Engineer: The target is LYR motif-containing protein 9: MAPLPGAELVQRPLQLYRYLLCCCRQLPTQGIQEHYKHAVRQSFRVHADEDNPERIQQIIKRAIEDADWVMNKYRKQH

The starting antibody Fv, with its heavy chain (HC) and light chain (LC) each numbered sequentially, is: VH: EVQLQQSGPELVKPGASVKISCKASGYDFEDYSFNWVKQSHGKNLEWIGLILSLVDVIRYNQKFKGKATLTVDKSSRTAYMELLSLTSEDSAVYYCARKDIDRVGPAVWGAGTTVTVSS VL: DIQMTQTTSSLSASLGDRVTISCRASQDIKKLIHWYQQKPDGTVNLLIFYATKLQSGVPSRFSGSGSGTDYSLTISNLEQEDIATYFCQQVYKTPTTFGGGTKLEIK

Modelled complex:
Amino acid sequence: MAPLPGAELVQRPLQLYRYLLCCCRQLPTQGIQEHYKHAVRQSFRVHADEDNPERIQQIIKRAIEDADWVMNKYRKQH
Amino acid sequence: EVQLQQSGPELVKPGASVKISCKASGYDFEDYSFNWVKQSHGKNLEWIGLILSLVDVIRYNQKFKGKATLTVDKSSRTAYMELLSLTSEDSAVYYCARKDIDRVGPAVWGAGTTVTVSS
Amino acid sequence: DIQMTQTTSSLSASLGDRVTISCRASQDIKKLIHWYQQKPDGTVNLLIFYATKLQSGVPSRFSGSGSGTDYSLTISNLEQEDIATYFCQQVYKTPTTFGGGTKLEIK
Repeated sequence: MAPLPGAELVQRPLQLYRYLLCCCRQLPTQGIQEHYKHAVRQSFRVHADEDNPERIQQIIKRAIEDADWVMNKYRKQH
Repeated sequence: EVQLQQSGPELVKPGASVKISCKASGYDFEDYSFNWVKQSHGKNLEWIGLILSLVDVIRYNQKFKGKATLTVDKSSRTAYMELLSLTSEDSAVYYCARKDIDRVGPAVWGAGTTVTVSS
Repeated sequence: DIQMTQTTSSLSASLGDRVTISCRASQDIKKLIHWYQQKPDGTVNLLIFYATKLQSGVPSRFSGSGSGTDYSLTISNLEQEDIATYFCQQVYKTPTTFGGGTKLEIK
């Protein structure tokens, strides 16, 4: 459900950005870490001018769910 | 207390370029988007664009693409806007305004930089 | 682009009055609208965001309302320091756009 402790505290975009970068650092190789760090940055670039608070919360929820899926993928493949 | 200090007034000739600055005080320069707004003769405000250094994003109002170029210098905590190929229509007061990524509107505005284009 | 119209360009009122400044959008903007105060010296302050939410540090005599295409800023118990020009801004679609402003004067 949560990729790392503290997911429930993520309510704002900067908190999400920092949280997702922390998730990336837990991935098993430097190559995978850099791949997903790039993906996190690109996602924030795409949404950088989003001002609708409901869409922002939906984006946060989806990003945490996606991070959980990625983290579980690389734990189970090990 | 957070302040935005904009560079002083500019008197320039048509066809020239001008680069105006907006220096921010305080921490976390990267956590803010810097918006630029044009005000013509105390009238309409027009959004020019924003720059967010946290993720290296620049967004322009299509009207100002090719006219304005936005940059930042993180080490000096300064945002810049360069205006190219100046005409009399570019004479205005230009504001920088800082928007917290986690908030919605630009809450801190600079005092404005007057640009006067004269032949 | 979404046009924001403030039909009243200038408004006179007395100290203590309640005044209402209107802003109309060319399409539904889903309450994604902010209000700004520009003092005579050029100083700009955010007052209201998302149509109704009061910015920190702004007196409670300022309030916002509206939905769809019609929005209002209300100033209760008008004070001398409220002499300013008031702008609305839509943030529903890029490019974000501003109303033409309403200049408030005290009689």

Analyst: All structures and outcomes here come from computation, not from laboratory measurement.

Engineer: What happens with HC Val55→Ile plus LC Tyr50→Lys? Val55 lies against the target's Tyr17, Phe44 and Arg45, while Tyr50 hydrogen-bonds to its Asp51 backbone and rests on Pro53.

Analyst: The pair is predicted to weaken binding. No reliable placement emerges for this candidate, so its contacts can't be read, and either mutation could be responsible.

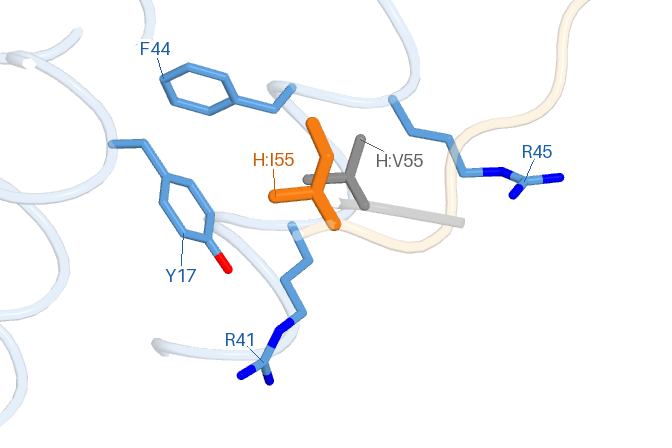
HC Val55→Ile near target Tyr17, Arg41, Phe44 and Arg45, with the old side chain gray, the new one orange and target residues blue. Dashes in these pictures mark polar contacts in a single prediction; the text follows the consensus of the predictions, so the two can differ.

Engineer: And LC Thr94→Lys, in CDR-L3? The threonine only grazes target Asp49.

Analyst: The modelled interaction gets much stronger, and this becomes the parent. Lys94 lies along Asp49, hydrogen-bonds to its backbone and forms a salt bridge with target Asp51. A long, positive side chain appears well suited to this acidic loop.

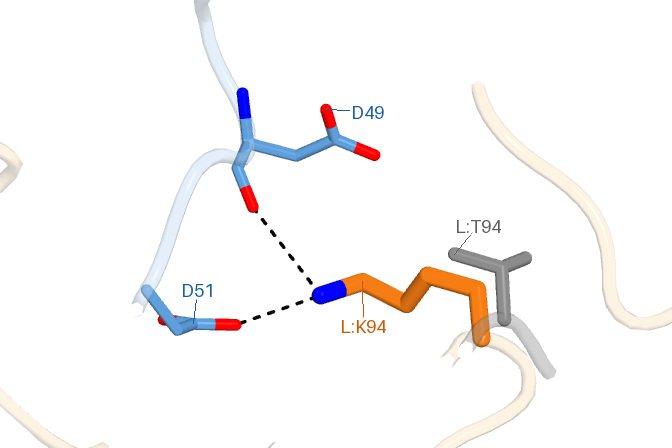
LC Thr94→Lys with target Asp49 and Asp51.

Engineer: What about HC Ser33→Phe, in CDR-H1? The serine has no lasting contact with the target.

Analyst: That is predicted to be beneficial, so it joins the parent. The ring settles against target Ala48 and Asp49, and LC Lys94 gains a salt bridge to Asp49. Phenylalanine probably fills space that serine leaves empty.

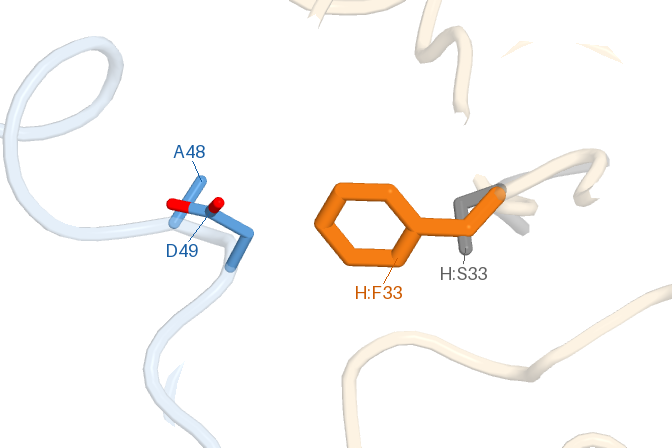
HC Ser33→Phe with target Ala48 and Asp49.

Engineer: Suppose HC Phe33→Gly comes with LC Lys94→Thr. Those are the residues on target Ala48, Asp49 and Asp51.

Analyst: Predicted binding weakens sharply, and the complex has no trustworthy arrangement. Losing both the ring and the charge plausibly leaves that region poorly held, though their shares can't be separated. The parent keeps both.

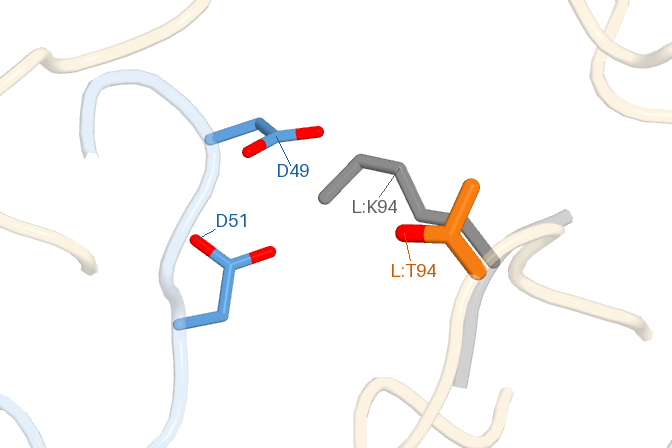
LC Lys94→Thr with target Asp49 and Asp51.

Engineer: How does HC Asp102→Gln fare? This CDR-H3 aspartate touches target Arg12 and Leu14, with a backbone hydrogen bond to Arg12 and another bond to Leu14's backbone.

Analyst: It is predicted to be deleterious. Glutamine keeps the packing and the Arg12 bond but loses the bond to Leu14, even as HC Lys99 gains a salt bridge to target Asp51. A short carboxylate may be better placed to accept a hydrogen bond from the backbone near the start of that helix.

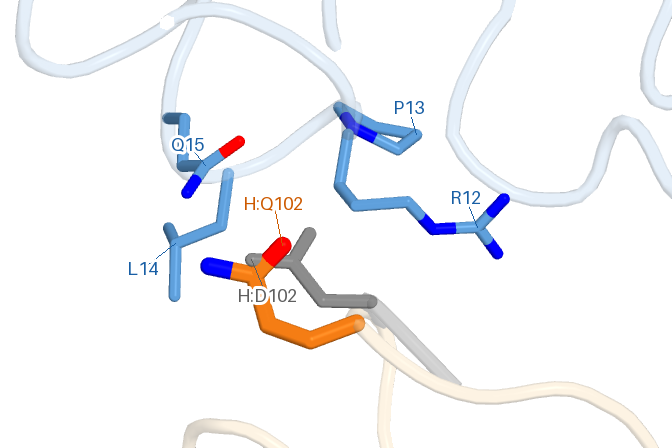
HC Asp102→Gln with target Arg12, Pro13, Leu14 and Gln15.

Engineer: And HC Asp102→Pro, replacing that same partner of target Arg12 and Leu14?

Analyst: The modelled interaction gets weaker here too. Proline makes no stable contact, and the same Lys99 bridge appears without rescuing it. Both replacements lose the Leu14 hydrogen bond, which suggests it matters. Asp102 stays.

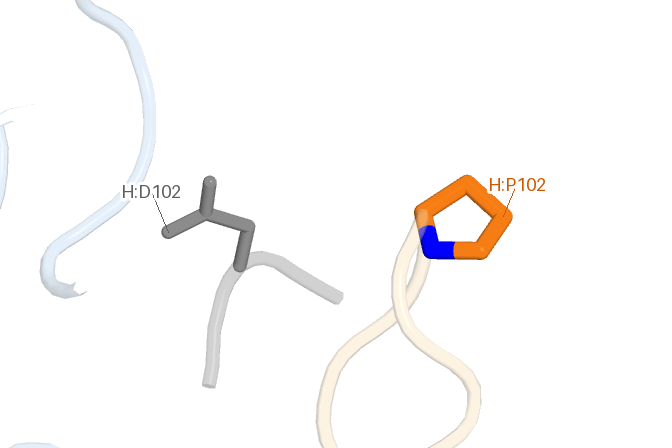
HC Asp102→Pro, with the old binder overlaid on the new pose and no target residue near enough to draw.

Engineer: Take HC Asp31→Gly with HC Phe33→Leu. Asp31 touches target Leu14 and pairs with Arg18; Phe33 covers Ala48 and Asp49.

Analyst: Together they are predicted to weaken binding. Gly31 loses its contacts, although HC Asp28 takes over at Leu14 and Arg18. Leu33 reaches Asp49 but not Ala48, and HC Ile101 comes away from target Phe44. Poorer packing may be the cost, but neither mutation can be singled out.

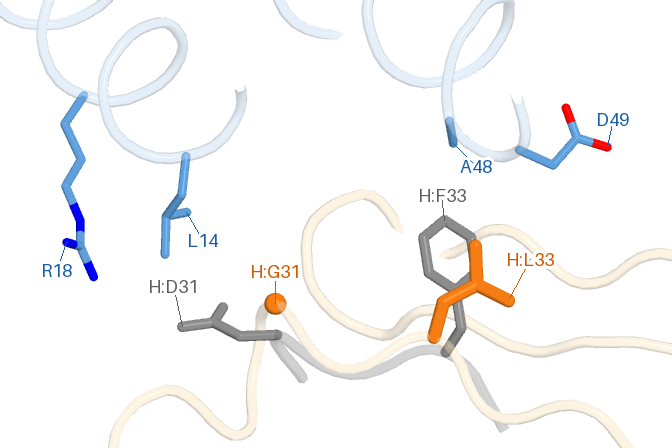
HC Phe33→Leu and HC Asp31→Gly with target Leu14, Arg18, Ala48 and Asp49.

Engineer: What of HC Val57→Lys with HC Val104→Pro? Val57, in CDR-H2, leans on target Arg45, while Val104 has no consistent contact.

Analyst: This candidate is predicted to strengthen binding, and both mutations carry forward. Lys57 still lies against Arg45, hydrogen-bonds to the target backbone at Arg45 and Val46, and forms a salt bridge with Asp49. That comes at the expense of HC Arg59's bond to Arg45 and HC Asp102's bond to Arg12. An amine suits the exposed carbonyls at a helix end, so lysine is the likelier contributor. Still, Pro104 could shape its loop without touching the target.

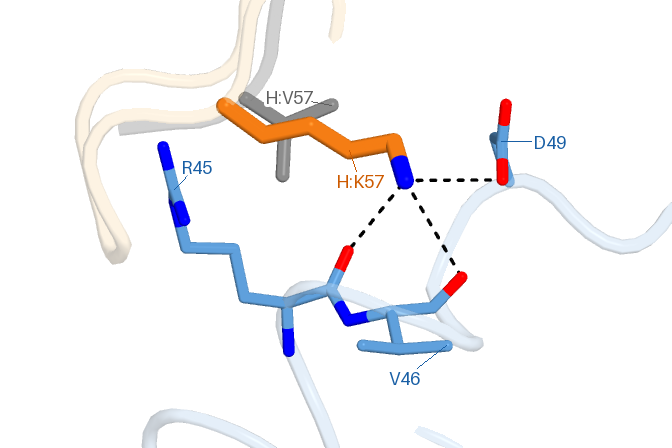
HC Val57→Lys with target Arg45, Val46 and Asp49.

Engineer: Does HC Arg103→Lys matter? The arginine doesn't steadily engage the target.

Analyst: It is predicted to be neutral. Lysine keeps the charge and also finds no partner, so the parent stands.

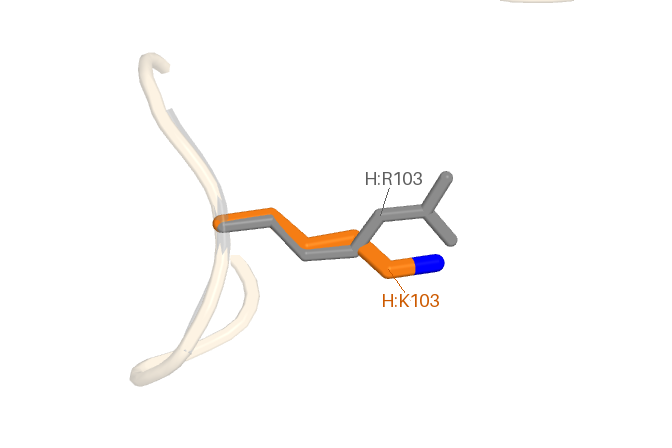
HC Arg103→Lys, with no target residue close enough to show.

Engineer: Consider HC Asp56→Ser with LC Tyr50→Lys. Asp56 has a salt bridge to target Arg41 and a backbone hydrogen bond to Arg45; Tyr50 meets Asp51 and Pro53.

Analyst: The modelled interaction gets far weaker. Serine keeps the backbone bond but loses the salt bridge. Lys50 gives up tyrosine's contacts and sits near target Arg12, where like charges may repel. Both candidates containing Lys50 fall behind, but it never appears alone, so its part is uncertain.

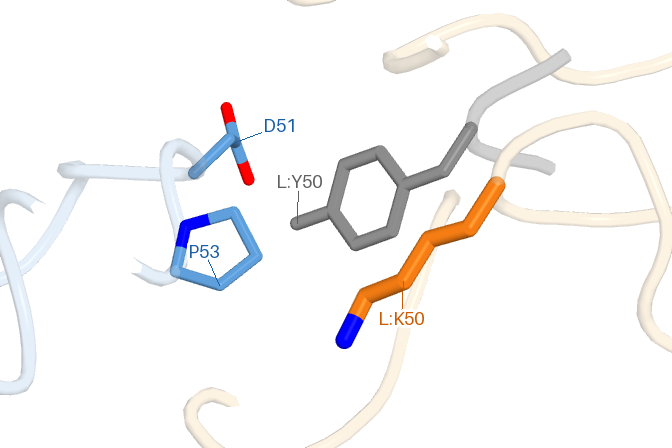
LC Tyr50→Lys with target Asp51 and Pro53.

Engineer: What does HC Phe33→Trp do, where the ring rests on target Ala48 and Asp49?

Analyst: The prediction is strongly deleterious. Tryptophan touches the same residues, but packing is lost elsewhere: HC Val55 on target Tyr17, HC Lys57 on Asp49 and HC Ile101 on Pro13. The larger ring may push the surfaces out of register, whereas serine seems too small. Phenylalanine remains.

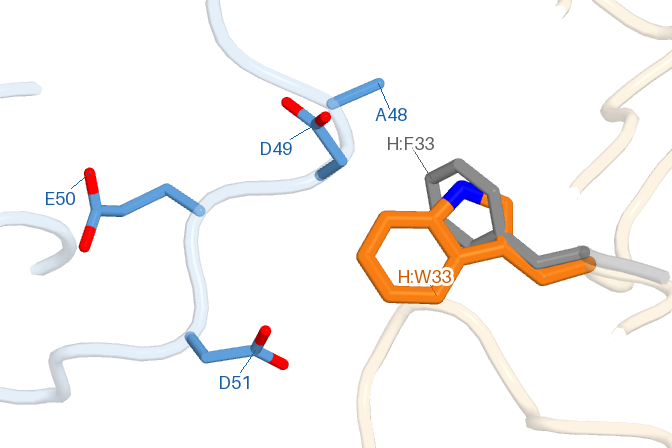
HC Phe33→Trp with target Ala48, Asp49, Glu50 and Asp51.

Engineer: And HC Pro106→Met, at a CDR-H3 position with no regular target contact?

Analyst: Predicted binding is about the same. Methionine doesn't engage the target either, and isn't adopted.

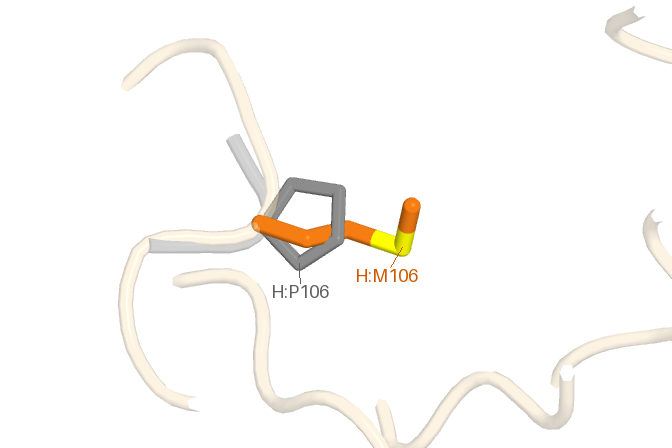
HC Pro106→Met, with no target residue within drawing distance.

Engineer: How about HC Asp28→Asn? In the parent, this aspartate has no settled partner on the target.

Analyst: The modelled interaction hardly changes, so the parent is retained. Asparagine also lacks a partner, and the charge seems dispensable while HC Asp31 serves target Arg18.

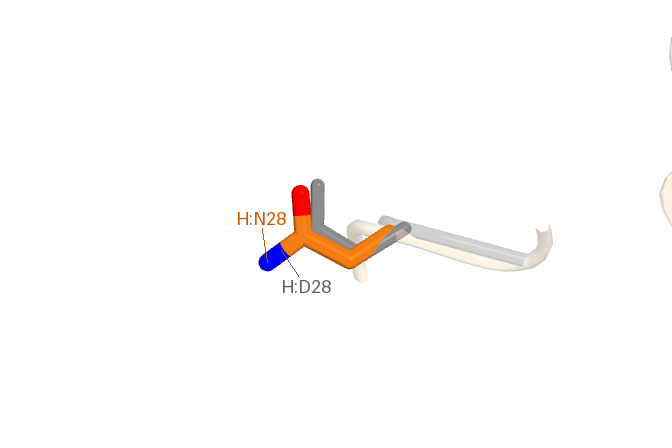
HC Asp28→Asn, with no target residue near enough to appear.

Engineer: What follows from LC Leu32→Tyr? This CDR-L1 leucine nestles against target Asn52 and Pro53.

Analyst: It is predicted to weaken binding, so leucine stays. Tyrosine keeps that packing and adds a hydrogen bond to Asn52, while HC Ile101 loses touch with target Pro13. The extra bulk might shift the fit, but the contacts don't clearly explain the result.

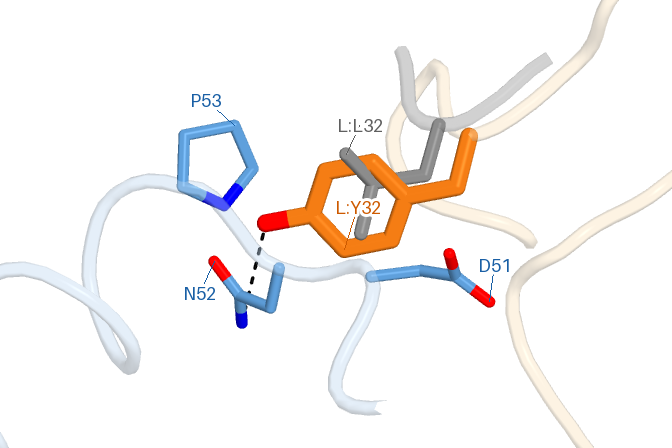
LC Leu32→Tyr with target Asp51, Asn52 and Pro53.

Engineer: And HC Asp31→Glu, at the residue touching target Leu14 and pairing with Arg18?

Analyst: A neutral effect is predicted, and the parent is unchanged. Glutamate preserves both the packing and the salt bridge, so either acid's length seems acceptable.

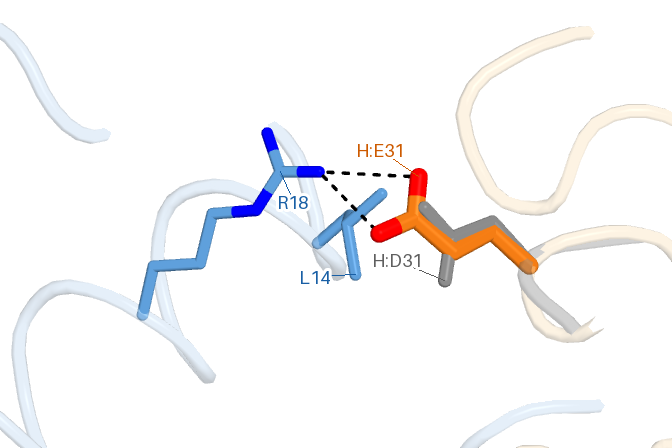
HC Asp31→Glu with target Leu14 and Arg18.

Engineer: Which design comes out best overall?

Analyst: The one carrying HC Ser33→Phe, Val57→Lys and Val104→Pro with LC Thr94→Lys. It has a confidently modelled interface and is predicted to bind far better than the start.

Its sequence is: VH: EVQLQQSGPELVKPGASVKISCKASGYDFEDYFFNWVKQSHGKNLEWIGLILSLVDKIRYNQKFKGKATLTVDKSSRTAYMELLSLTSEDSAVYYCARKDIDRPGPAVWGAGTTVTVSS VL: DIQMTQTTSSLSASLGDRVTISCRASQDIKKLIHWYQQKPDGTVNLLIFYATKLQSGVPSRFSGSGSGTDYSLTISNLEQEDIATYFCQQVYKKPTTFGGGTKLEIK

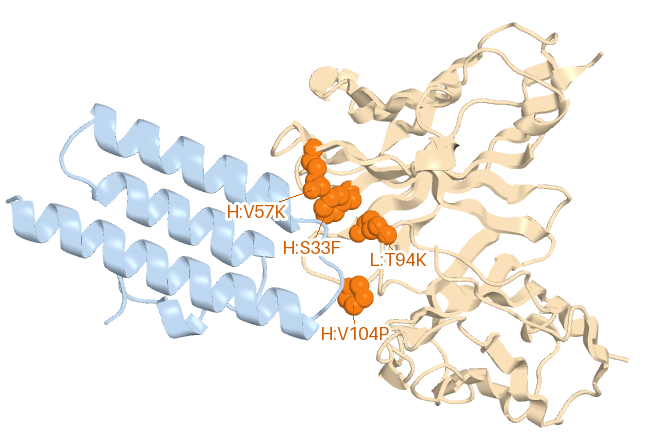
The whole final complex, with the target pale blue, the binder pale orange and side chains that differ from the start as orange spheres.

Engineer: So what does this target want from a binder?

Analyst: The predictions favor positive side chains around its Asp49 and Asp51, especially lysine at LC 94, with HC Lys57 and Arg59 also pairing with Asp49. They favor phenylalanine at HC 33 over target Ala48, and aspartate at HC 102 for the Leu14 backbone. The best design also keeps acids at HC 31 and 56, facing target Arg18 and Arg41. HC Leu54, Val55 and Ile101 provide nonpolar packing across target Pro13, Leu14, Tyr17 and Phe44, while LC Leu32, Tyr50 and Val91 cover its Asp51 to Pro53.

The predictions argue against bulkier residues such as tryptophan at HC 33 or tyrosine at LC 32, against glutamine or proline at HC 102 and, less certainly, against lysine at LC 50. The mutations tried away from the contacts, at HC 28, 103 and 106, offer no predicted gain.